# Side-chain changes in a nanobody against a bacterial nucleotidyl transferase domain

The target is a bacterial polymerase nucleotidyl transferase domain-containing protein.

Target sequence: MSIMSDMFKKAVLQKLQEHREALRQVYGVQSLILFGSVARSTANPTSNVDLFVTFAEPATFDQYMNLKFHLEDLLQCSVDLVTKGAVRPHIMPKIEREGVHAA

Starting nanobody, numbered sequentially along the chain: QVQLQESGGGLVQAGGSLRLSCKASGIILSIYSVTWYRQAPGKERELVALIVSRRPPITVDSVKGRFTISRDNVQNTVYLEMNNLKPEDTAVYYCNADIVRRGERYWGQGTQVTVSS

Computed backbone of the complex, before any changes:
């Protein structure tokens, strides 16, 4: 754990929060929750950014993939984008316990 | 030394057009996420348009069809072309360039756009 990991977490959250309206309007994002090593401030420079997404309407495959690629370009990191319909039951408690509302 | 310089603002009548420029020095803008924000008096700063890497540009609904963001890599400049301007578009417009992973974040000083009714 380092000050750099905490600074990265804050930068990710700030960027996603600033882009909340664009994410909602273009990709139909209702909410984004940051979890995993970035949320815990234990990430290293090669860590993926783990995001749990809820869409306002059921998302198509193309919509999901376009959002994932957009987030990867926006953050310039690999993004693991988890949807409500694809999340395994044991992952939900982890998201609830450590998740930080990003957008 | 990194600088972003916005220009192209001014006073224009409703229905008019302006083209804002965000020229960078000290960085190569094409590798940055570039976003135009605006802030009207007494309001929170809001995102207007962005261009990320090679992806299609994005504009928010309130300006969709009226504003276009584009990039000129030779001039190291990002533009915001604003058409059919309305009084509610009156604000200071800011250019932002960042790379979140690298902790790099740069802002211009802003350019005033005033749309008279």
């Amino acid at each position: 754990m380092s000050i750099m990991s905490d600074m990265f977490k804050k930068a990710v959250l700030q960027k996603l929060q600033e882009h909340r309206e664009a994410l909602r309007q273009v990709y139909g994002v209702q909410s984004l929750i940051l979890f995993g090593s970035v949320a815990r401030s234990t990430a290293n420079p090669t860590s993926n950014v783990d995001l749990f997404v809820t869409f306002a309407e059921p998302a198509t495959f193309d919509q999901y993939m376009n959002l994932k690629f957009h987030l990867e370009d926006l953050l310039q990191c690999s993004v693991d984008l988890v949807t409500k319909g694809a999340v395994r039951p044991h992952i939900m408690p982890k998201i609830e316990r450590e998740g930080v509302h990003a957008a | 030394q990194v600088q972003l310089q916005e220009s192209g603002g001014g006073l224009v009548q409703a229905g008019g057009s302006l083209r804002l420029s965000c020229k960078a020095s000290g960085i190569i803008l094409s590798i940055y996420s570039v976003t135009w924000y605006r802030q009207a008096p007494g309001k929170e700063r809001e995102l207007v348009a962005l261009i990320v890497s090679r992806r299609p540009p994005i504009t928010v609904d309130s300006v969709k069809g009226r504003f276009t963001i584009s990039r000129d890599n030779v001039q190291n400049t990002v533009y915001l072309e604003m058409n059919n301007l309305k009084p509610e578009d009156t604000a200071v417009y800011y250019c932002n360039a960042d790379i979140v992973r690298r902790g790099e974040r740069y802002w211009g000083q802003g350019t005033q756009v005033t749309v008279s009714s």

All structures and outcomes described here come from computational prediction, not measurement, and real binding may differ.

## Design 1: Val52Leu + Val100Trp

The binder's Val52, in CDR2, rests against the target's Asp73 and Leu74. Val100, in CDR3, sits among the target's Phe8, Ala11, Val12, Lys15 and Leu75. Enlarging both is likely a setback, and the starting nanobody remains the current lead.

Leu52 additionally reaches the target's His70, and Trp100 keeps the valine's neighbors. CDR2 gains hydrogen bonds to Asp73, but the binder's Tyr37 loses its bond to the target's Glu18, and Leu47 and Ile58 lose some packing. The extra bulk may shift the binder, though neither change can be blamed individually.

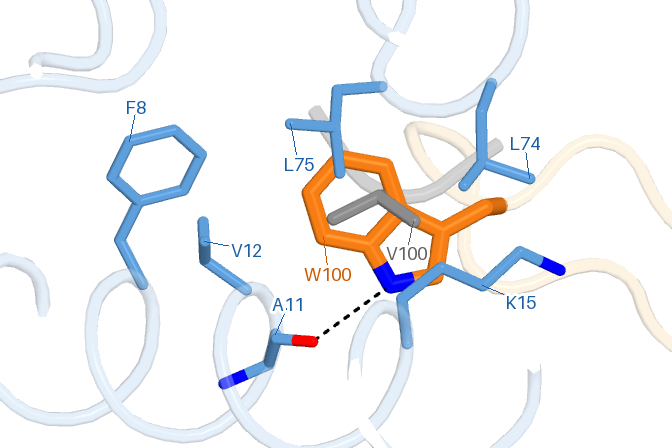
Val100Trp among the target's Phe8, Ala11, Val12, Lys15, Leu74 and Leu75, with the old side chain gray, the new one orange and target residues blue. Throughout, dashed lines are the polar contacts of just the one model drawn; the description keeps to bonds found in a majority of the models.

## Design 2: Arg105Gln

Arg105, in CDR3, forms a salt bridge with the target's Glu18 while lying near the like-charged Lys15. Versus the current lead, Arg105Gln is predicted to bind worse. The glutamine only grazes the target's Gln14 and Glu18. Neutralizing this position removes both an attraction and a repulsion, and the attraction appears to matter more.

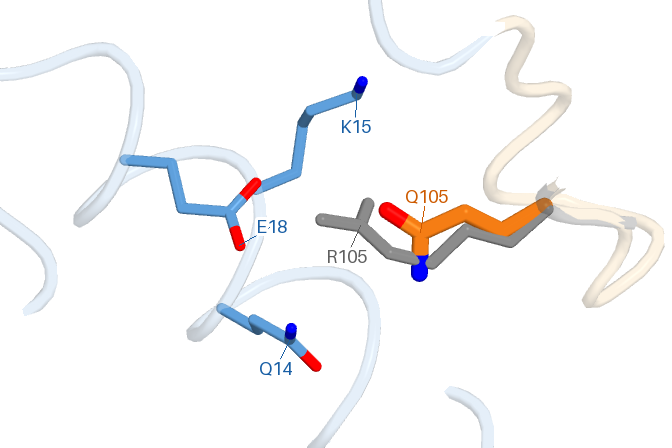
Arg105Gln beside the target's Gln14, Lys15 and Glu18.

## Design 3: Asp98Glu

Asp98, in CDR3, lies against the target's Lys15 and forms a salt bridge with it. When Asp98Glu is modeled, the stability of the complex is essentially unaffected, and aspartate is retained.

Glutamate preserves the bridge, and the binder's Ser33 gains a hydrogen bond to Lys15. However, the longer acid also approaches the target's negatively charged Glu18, which may cancel any benefit.

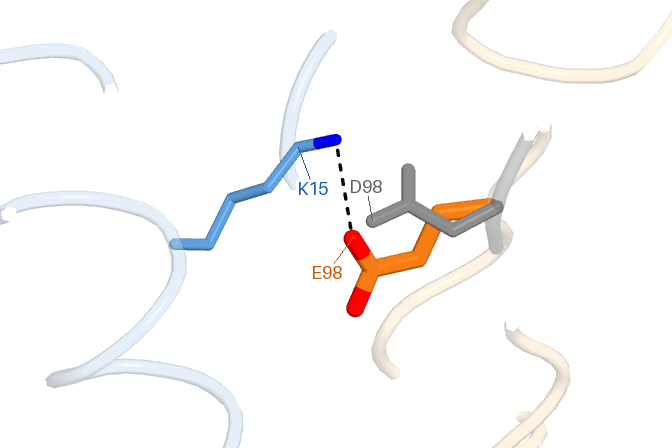
Asp98Glu beside the target's Lys15.

## Design 4: Arg101Phe

Arg101, in CDR3, contacts the target's Phe8, Pro45 and Cys77 and hydrogen bonds to the Pro45 backbone. Swapping in phenylalanine is expected to leave the nanobody a weaker binder. The variant cannot be placed reliably on the target, so its contacts are unknown, although a phenyl ring could not donate the arginine's hydrogen bond.

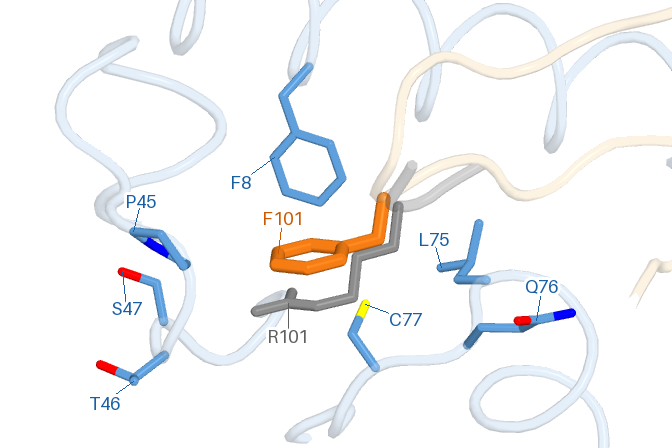
Arg101Phe near the target's Phe8, Pro45, Gln76 and Cys77.

## Design 5: Val100Phe + Arg105Lys

The binder's Val100 occupies the largely nonpolar patch around the target's Val12 and Leu75, while Arg105 pairs with the target's Glu18. Incorporating Val100Phe + Arg105Lys is predicted to reduce affinity.

No dependable binding arrangement emerges. The ring may crowd the patch, or lysine may reproduce the arginine's geometry poorly, but this pair cannot distinguish those explanations.

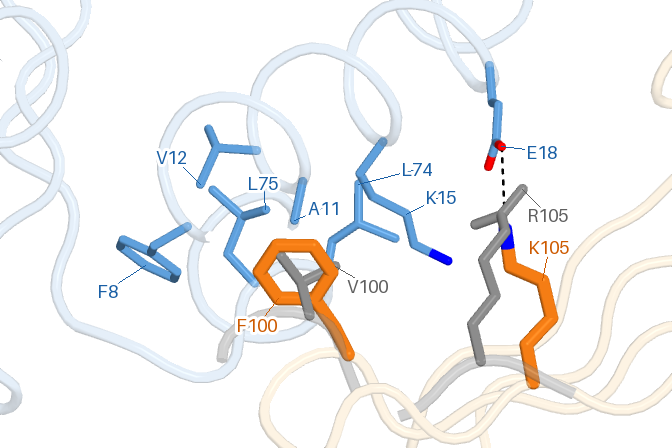
Val100Phe + Arg105Lys with the target's Phe8, Val12, Lys15, Glu18 and Leu75.

## Design 6: Arg101Tyr

Tyrosine offers a ring and a hydroxyl in place of Arg101, which reaches the target's Phe8, Pro45 and Cys77. The change is likely a step backward.

Tyr101 lies against the target's Gln76 instead, with no hydrogen bond to Pro45. The binder's Ser33 gains a bond to the target's Lys15, and Arg105 no longer crowds that lysine, but these gains apparently fail to replace the arginine's contacts.

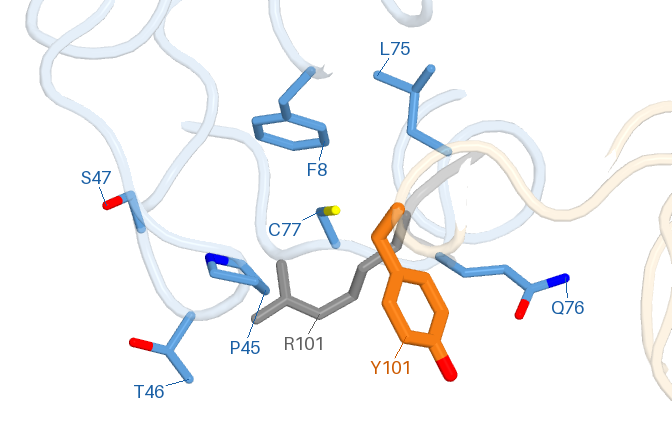
Arg101Tyr near the target's Phe8, Pro45, Gln76 and Cys77.

## Design 7: Ser53Gly

Ser53, in CDR2, leans on the target's Asp73. Compared with the current lead, Ser53Gly is predicted to bind better, and it becomes the new lead.

Glycine has only a faint contact with Asp73, so direct interactions do not explain the gain. Its backbone freedom may let the loop settle differently. In this design the binder's Arg55 hydrogen bonds to the target's Asn66.

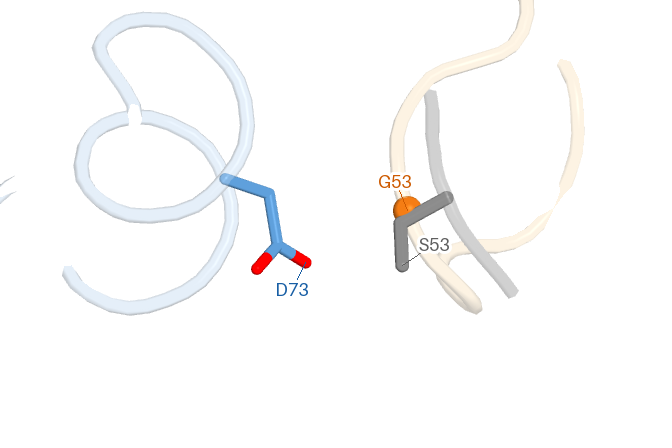
Ser53Gly beside the target's Asp73.

## Design 8: Arg55Phe

Besides its bond to Asn66, Arg55 in CDR2 lies along the target's Phe69, His70 and Asp73. When phenylalanine is modeled here, the complex is strongly destabilized.

The ring keeps those packing partners but has neither a hydrogen bond donor nor a charge to complement Asp73. The binder's Ile58 also loses contact with the target's Tyr27. Covering this helical surface seems insufficient without polar interactions.

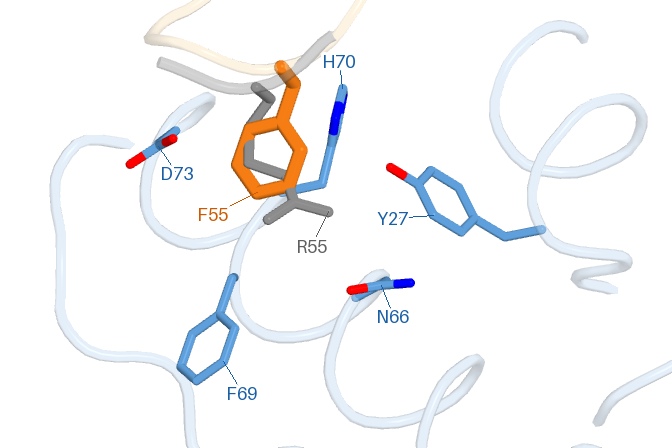
Arg55Phe with the target's Tyr27, Asn66, Phe69, His70 and Asp73.

## Design 9: Asn96Ser

Asn96, at the base of CDR3, only brushes the target's Lys15. Swapping in serine is expected to make the nanobody a much weaker binder.

Ser96 has no persistent contact with the target. So small a loss of contact hardly explains so large a penalty, and the asparagine may also help shape CDR3 or the polar surroundings of Lys15.

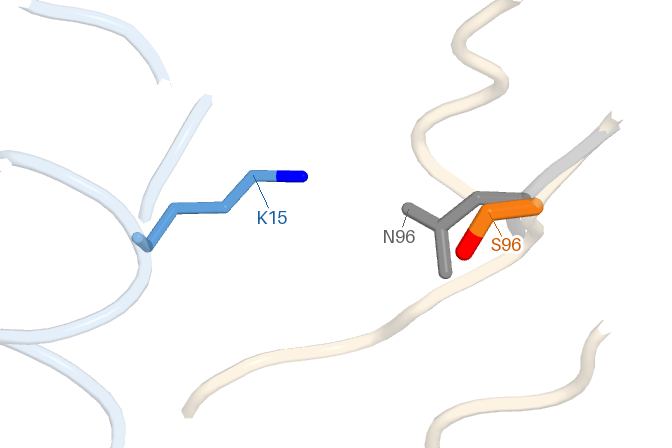
Asn96Ser near the target's Lys15.

## Design 10: Gly53Arg + Ile99Thr

The binder's Gly53 is in marginal contact with the target's Asp73, and Ile99, in CDR3, rests on the target's Gln76. Incorporating Gly53Arg + Ile99Thr is predicted to reduce affinity sharply.

Arg53 merely skims Asp73 and Gln76, while Thr99 keeps the contact with Gln76. The binder's Arg105 is no longer close to the target's Lys15. These differences do not account for the drop, which cannot be assigned to either change.

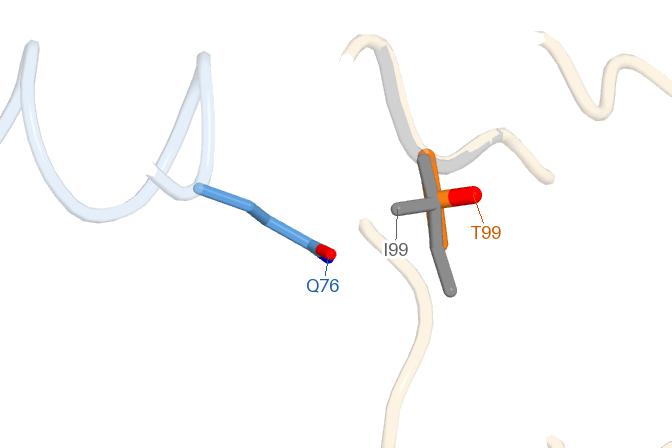
Ile99Thr beside the target's Gln76.

## Design 11: Arg55Tyr

Tyrosine brings a ring capable of hydrogen bonding to the site where the binder's Arg55 meets the target's Asn66, Phe69, His70 and Asp73. The change is likely a major setback.

The prediction gives no trustworthy placement for this variant. Together with the phenylalanine result, this suggests that a rigid, neutral ring is a poor substitute for a flexible cation here, even with a hydroxyl.

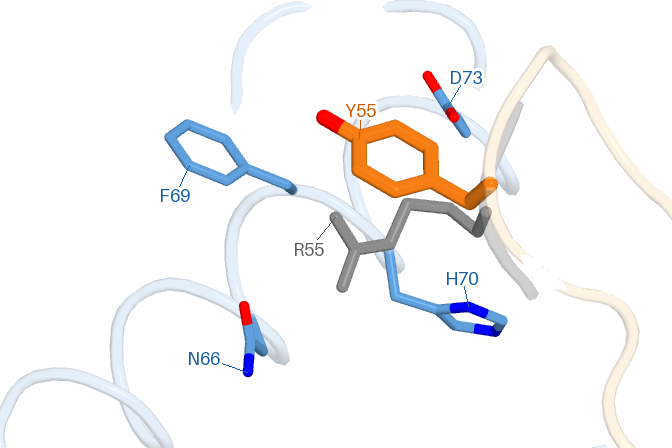
Arg55Tyr with the target's Asn66, Phe69, His70 and Asp73.

## Design 12: Ile58Tyr

Ile58, in CDR2, makes nonpolar contacts with the target's Val26 and Tyr27. Versus the current lead, Ile58Tyr is predicted to bind far worse. Its position on the target is uncertain, but a plausible cause is that the longer ring cannot fit where isoleucine meets the helix.

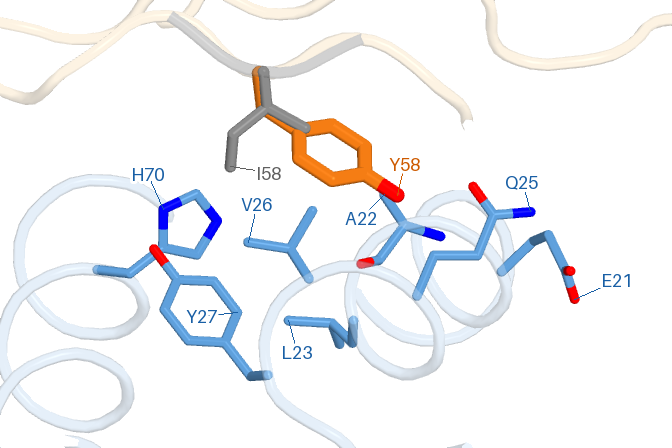
Ile58Tyr, laid onto the earlier design's pose, near the target's Ala22, Gln25, Val26, Tyr27 and His70.

## Design 13: Arg54Tyr

Arg54, in CDR2, is just within reach of the target's Asp73. When Arg54Tyr is modeled, the complex is destabilized. The tyrosine finds no lasting partner on the target. Since charges attract over a distance, the arginine may contribute more near Asp73 than its light contact suggests.

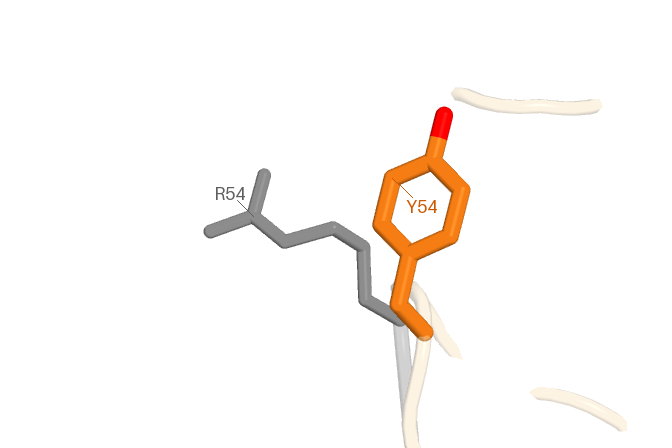
Arg54Tyr, with no target residue close enough to be drawn.

## Design 14: Arg101Thr

In the current lead, Arg101 contacts the target's Phe8 and Cys77 and hydrogen bonds to the backbone of the target's Asn44, Pro45 and Ser47. Swapping in threonine is expected to yield a weaker binder.

Thr101 touches Pro45 and Cys77 but makes none of those bonds. The binder gains a Ser33 hydrogen bond to the target's Lys15 and an Arg55 salt bridge to Asp73, evidently without compensating. With both rings and a small polar residue disfavored, arginine's combination of reach and polarity seems important.

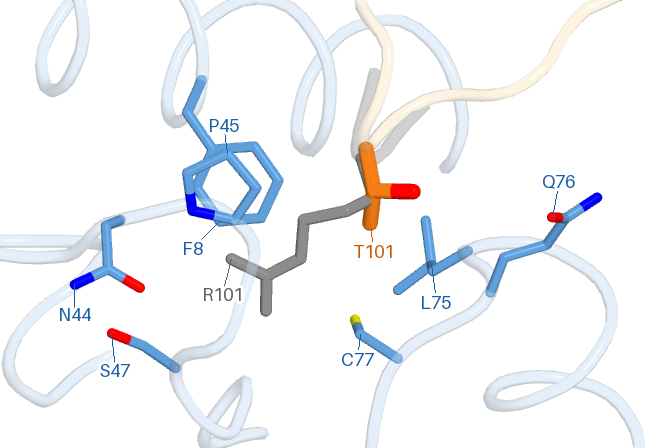
Arg101Thr with the target's Phe8, Asn44, Pro45, Ser47 and Cys77.

## Design 15: Asp98Ala

Alanine removes the carboxylate through which the binder's Asp98 pairs with the target's Lys15. Incorporating it is predicted to lower affinity greatly.

The variant has no well-defined binding mode. Because glutamate is tolerated here and alanine is not, the negative charge probably matters more than the exact side-chain length.

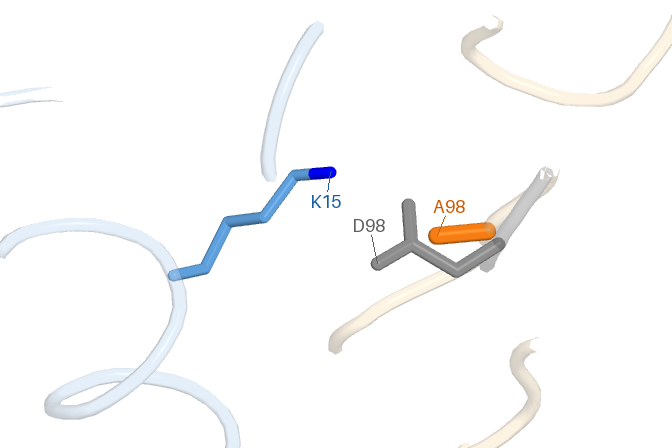
Asp98Ala, laid onto the earlier design's pose, beside the target's Lys15.

## Design 16: Arg55Met

Methionine is long and flexible like the binder's Arg55, which spans the target's Asn66, Phe69, His70 and Asp73, but it is uncharged. The change is likely a setback, though a smaller one than either ring.

Met55 retains only the contact with Phe69, while the binder's Ser33 gains a bond to the target's Lys15. Flexibility may soften the penalty, but all three replacements point to the value of the guanidinium group.

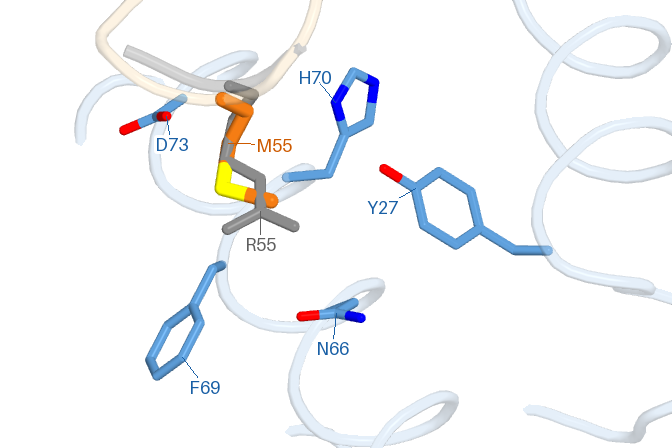
Arg55Met with the target's Asn66, Phe69, His70 and Asp73.

## Design 17: Val52Thr + Ile99Asn

In the current lead, Val52 touches the target's Asp73 and Ile99 touches the target's Gln76. With both made polar, the nanobody is predicted to bind better, and this design takes the lead.

Thr52 contacts Asp73 and Leu74, and Asn99 stays against Gln76. A backbone hydrogen bond to Gln76 appears at the binder's Val100 and disappears at Ile31. The binder's Ser33 bonds to the target's Lys15 and Ile58 reaches His70, while Arg101 leaves Phe8. Polar side chains may better suit Asp73 and Gln76, but the credit belongs to the pair.

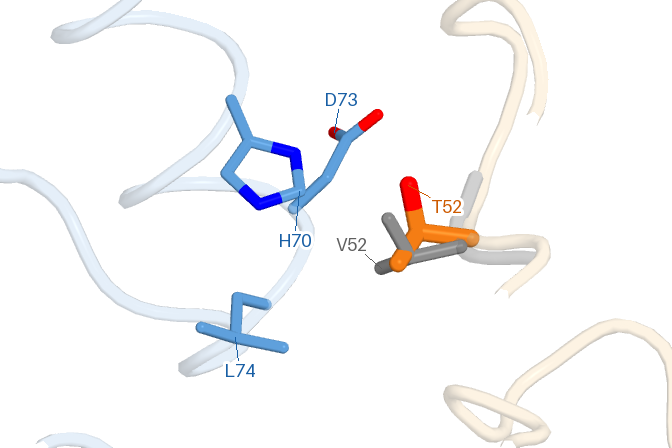
Val52Thr with the target's His70, Asp73 and Leu74.

## Design 18: Gly53Arg

The binder's Gly53, now next to Thr52, still makes little contact with the target's Asp73. When Gly53Arg is modeled in this setting, the complex is stabilized, and the design becomes the current lead.

The backbones of Arg53 and Arg54 both hydrogen bond to Asp73, and the binder's Leu50 gains contact with the target's Leu74. The benefit seems to come from how the loop sits, perhaps helped by added positive charge. The same change was part of a large predicted loss in design 10, so the residues at binder positions 52 and 99 evidently matter.

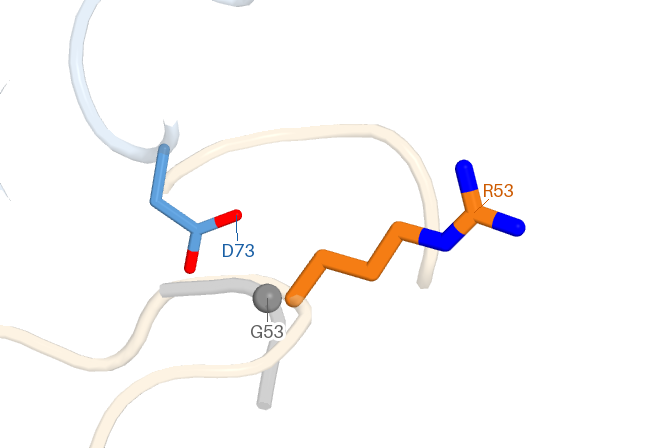
Gly53Arg beside the target's Asp73.

## The resulting nanobody

Design 18 is the best overall and is predicted to bind far better than the starting nanobody, with a confidently modeled interface. It carries Val52Thr + Ser53Arg + Ile99Asn, position 53 having passed through glycine.

Final sequence: QVQLQESGGGLVQAGGSLRLSCKASGIILSIYSVTWYRQAPGKERELVALITRRRPPITVDSVKGRFTISRDNVQNTVYLEMNNLKPEDTAVYYCNADNVRRGERYWGQGTQVTVSS

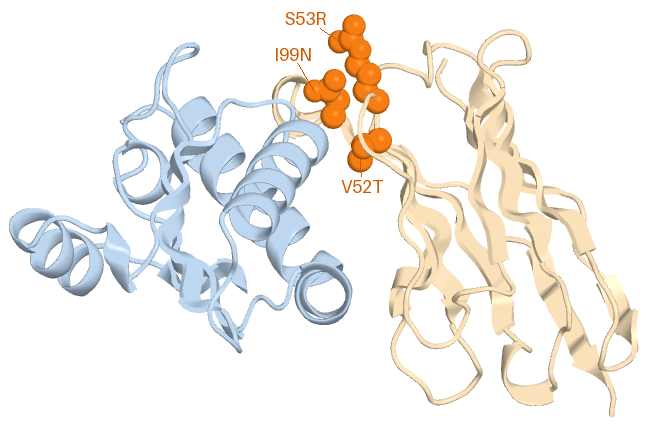
The whole final complex, with the target pale blue, the binder pale orange and side chains that differ from the start as orange spheres.

## What this target wants from a binder

The predictions favor a polar, positively charged CDR2 around the target's Asp73. In the final model, this aspartate accepts hydrogen bonds from Thr52 and the backbones of Arg53, Arg54 and Arg55, and forms a salt bridge with Arg54. Arg55 also reaches the target's Asn66 and Phe69.

Around the target's Lys15, they favor an acid at binder position 98, supported by hydrogen bonds from Asn96 and Ser33. The nearby target residue Glu18 is met by the binder's Arg105 and Tyr37. The target's Gln76 contacts Asn99 and bonds to the CDR3 backbone. Arginine is preferred at binder position 101, although its final contacts are with the target's Gln76 and Cys77 and its earlier hydrogen bonds are absent.

Nonpolar contacts are made by modest aliphatic side chains: Val100 against the target's Ala11, Val12 and Leu75, Ile58 against Val26, and Leu47 and Leu50 around His19.

The predictions disfavor neutralizing binder positions 54, 55, 98, 101 or 105, and shortening Asn96 to serine. Every design that introduces an aromatic ring also fares worse, although the rings at position 100 appear only alongside other changes. Position 53 is best judged in the context of the other changes present.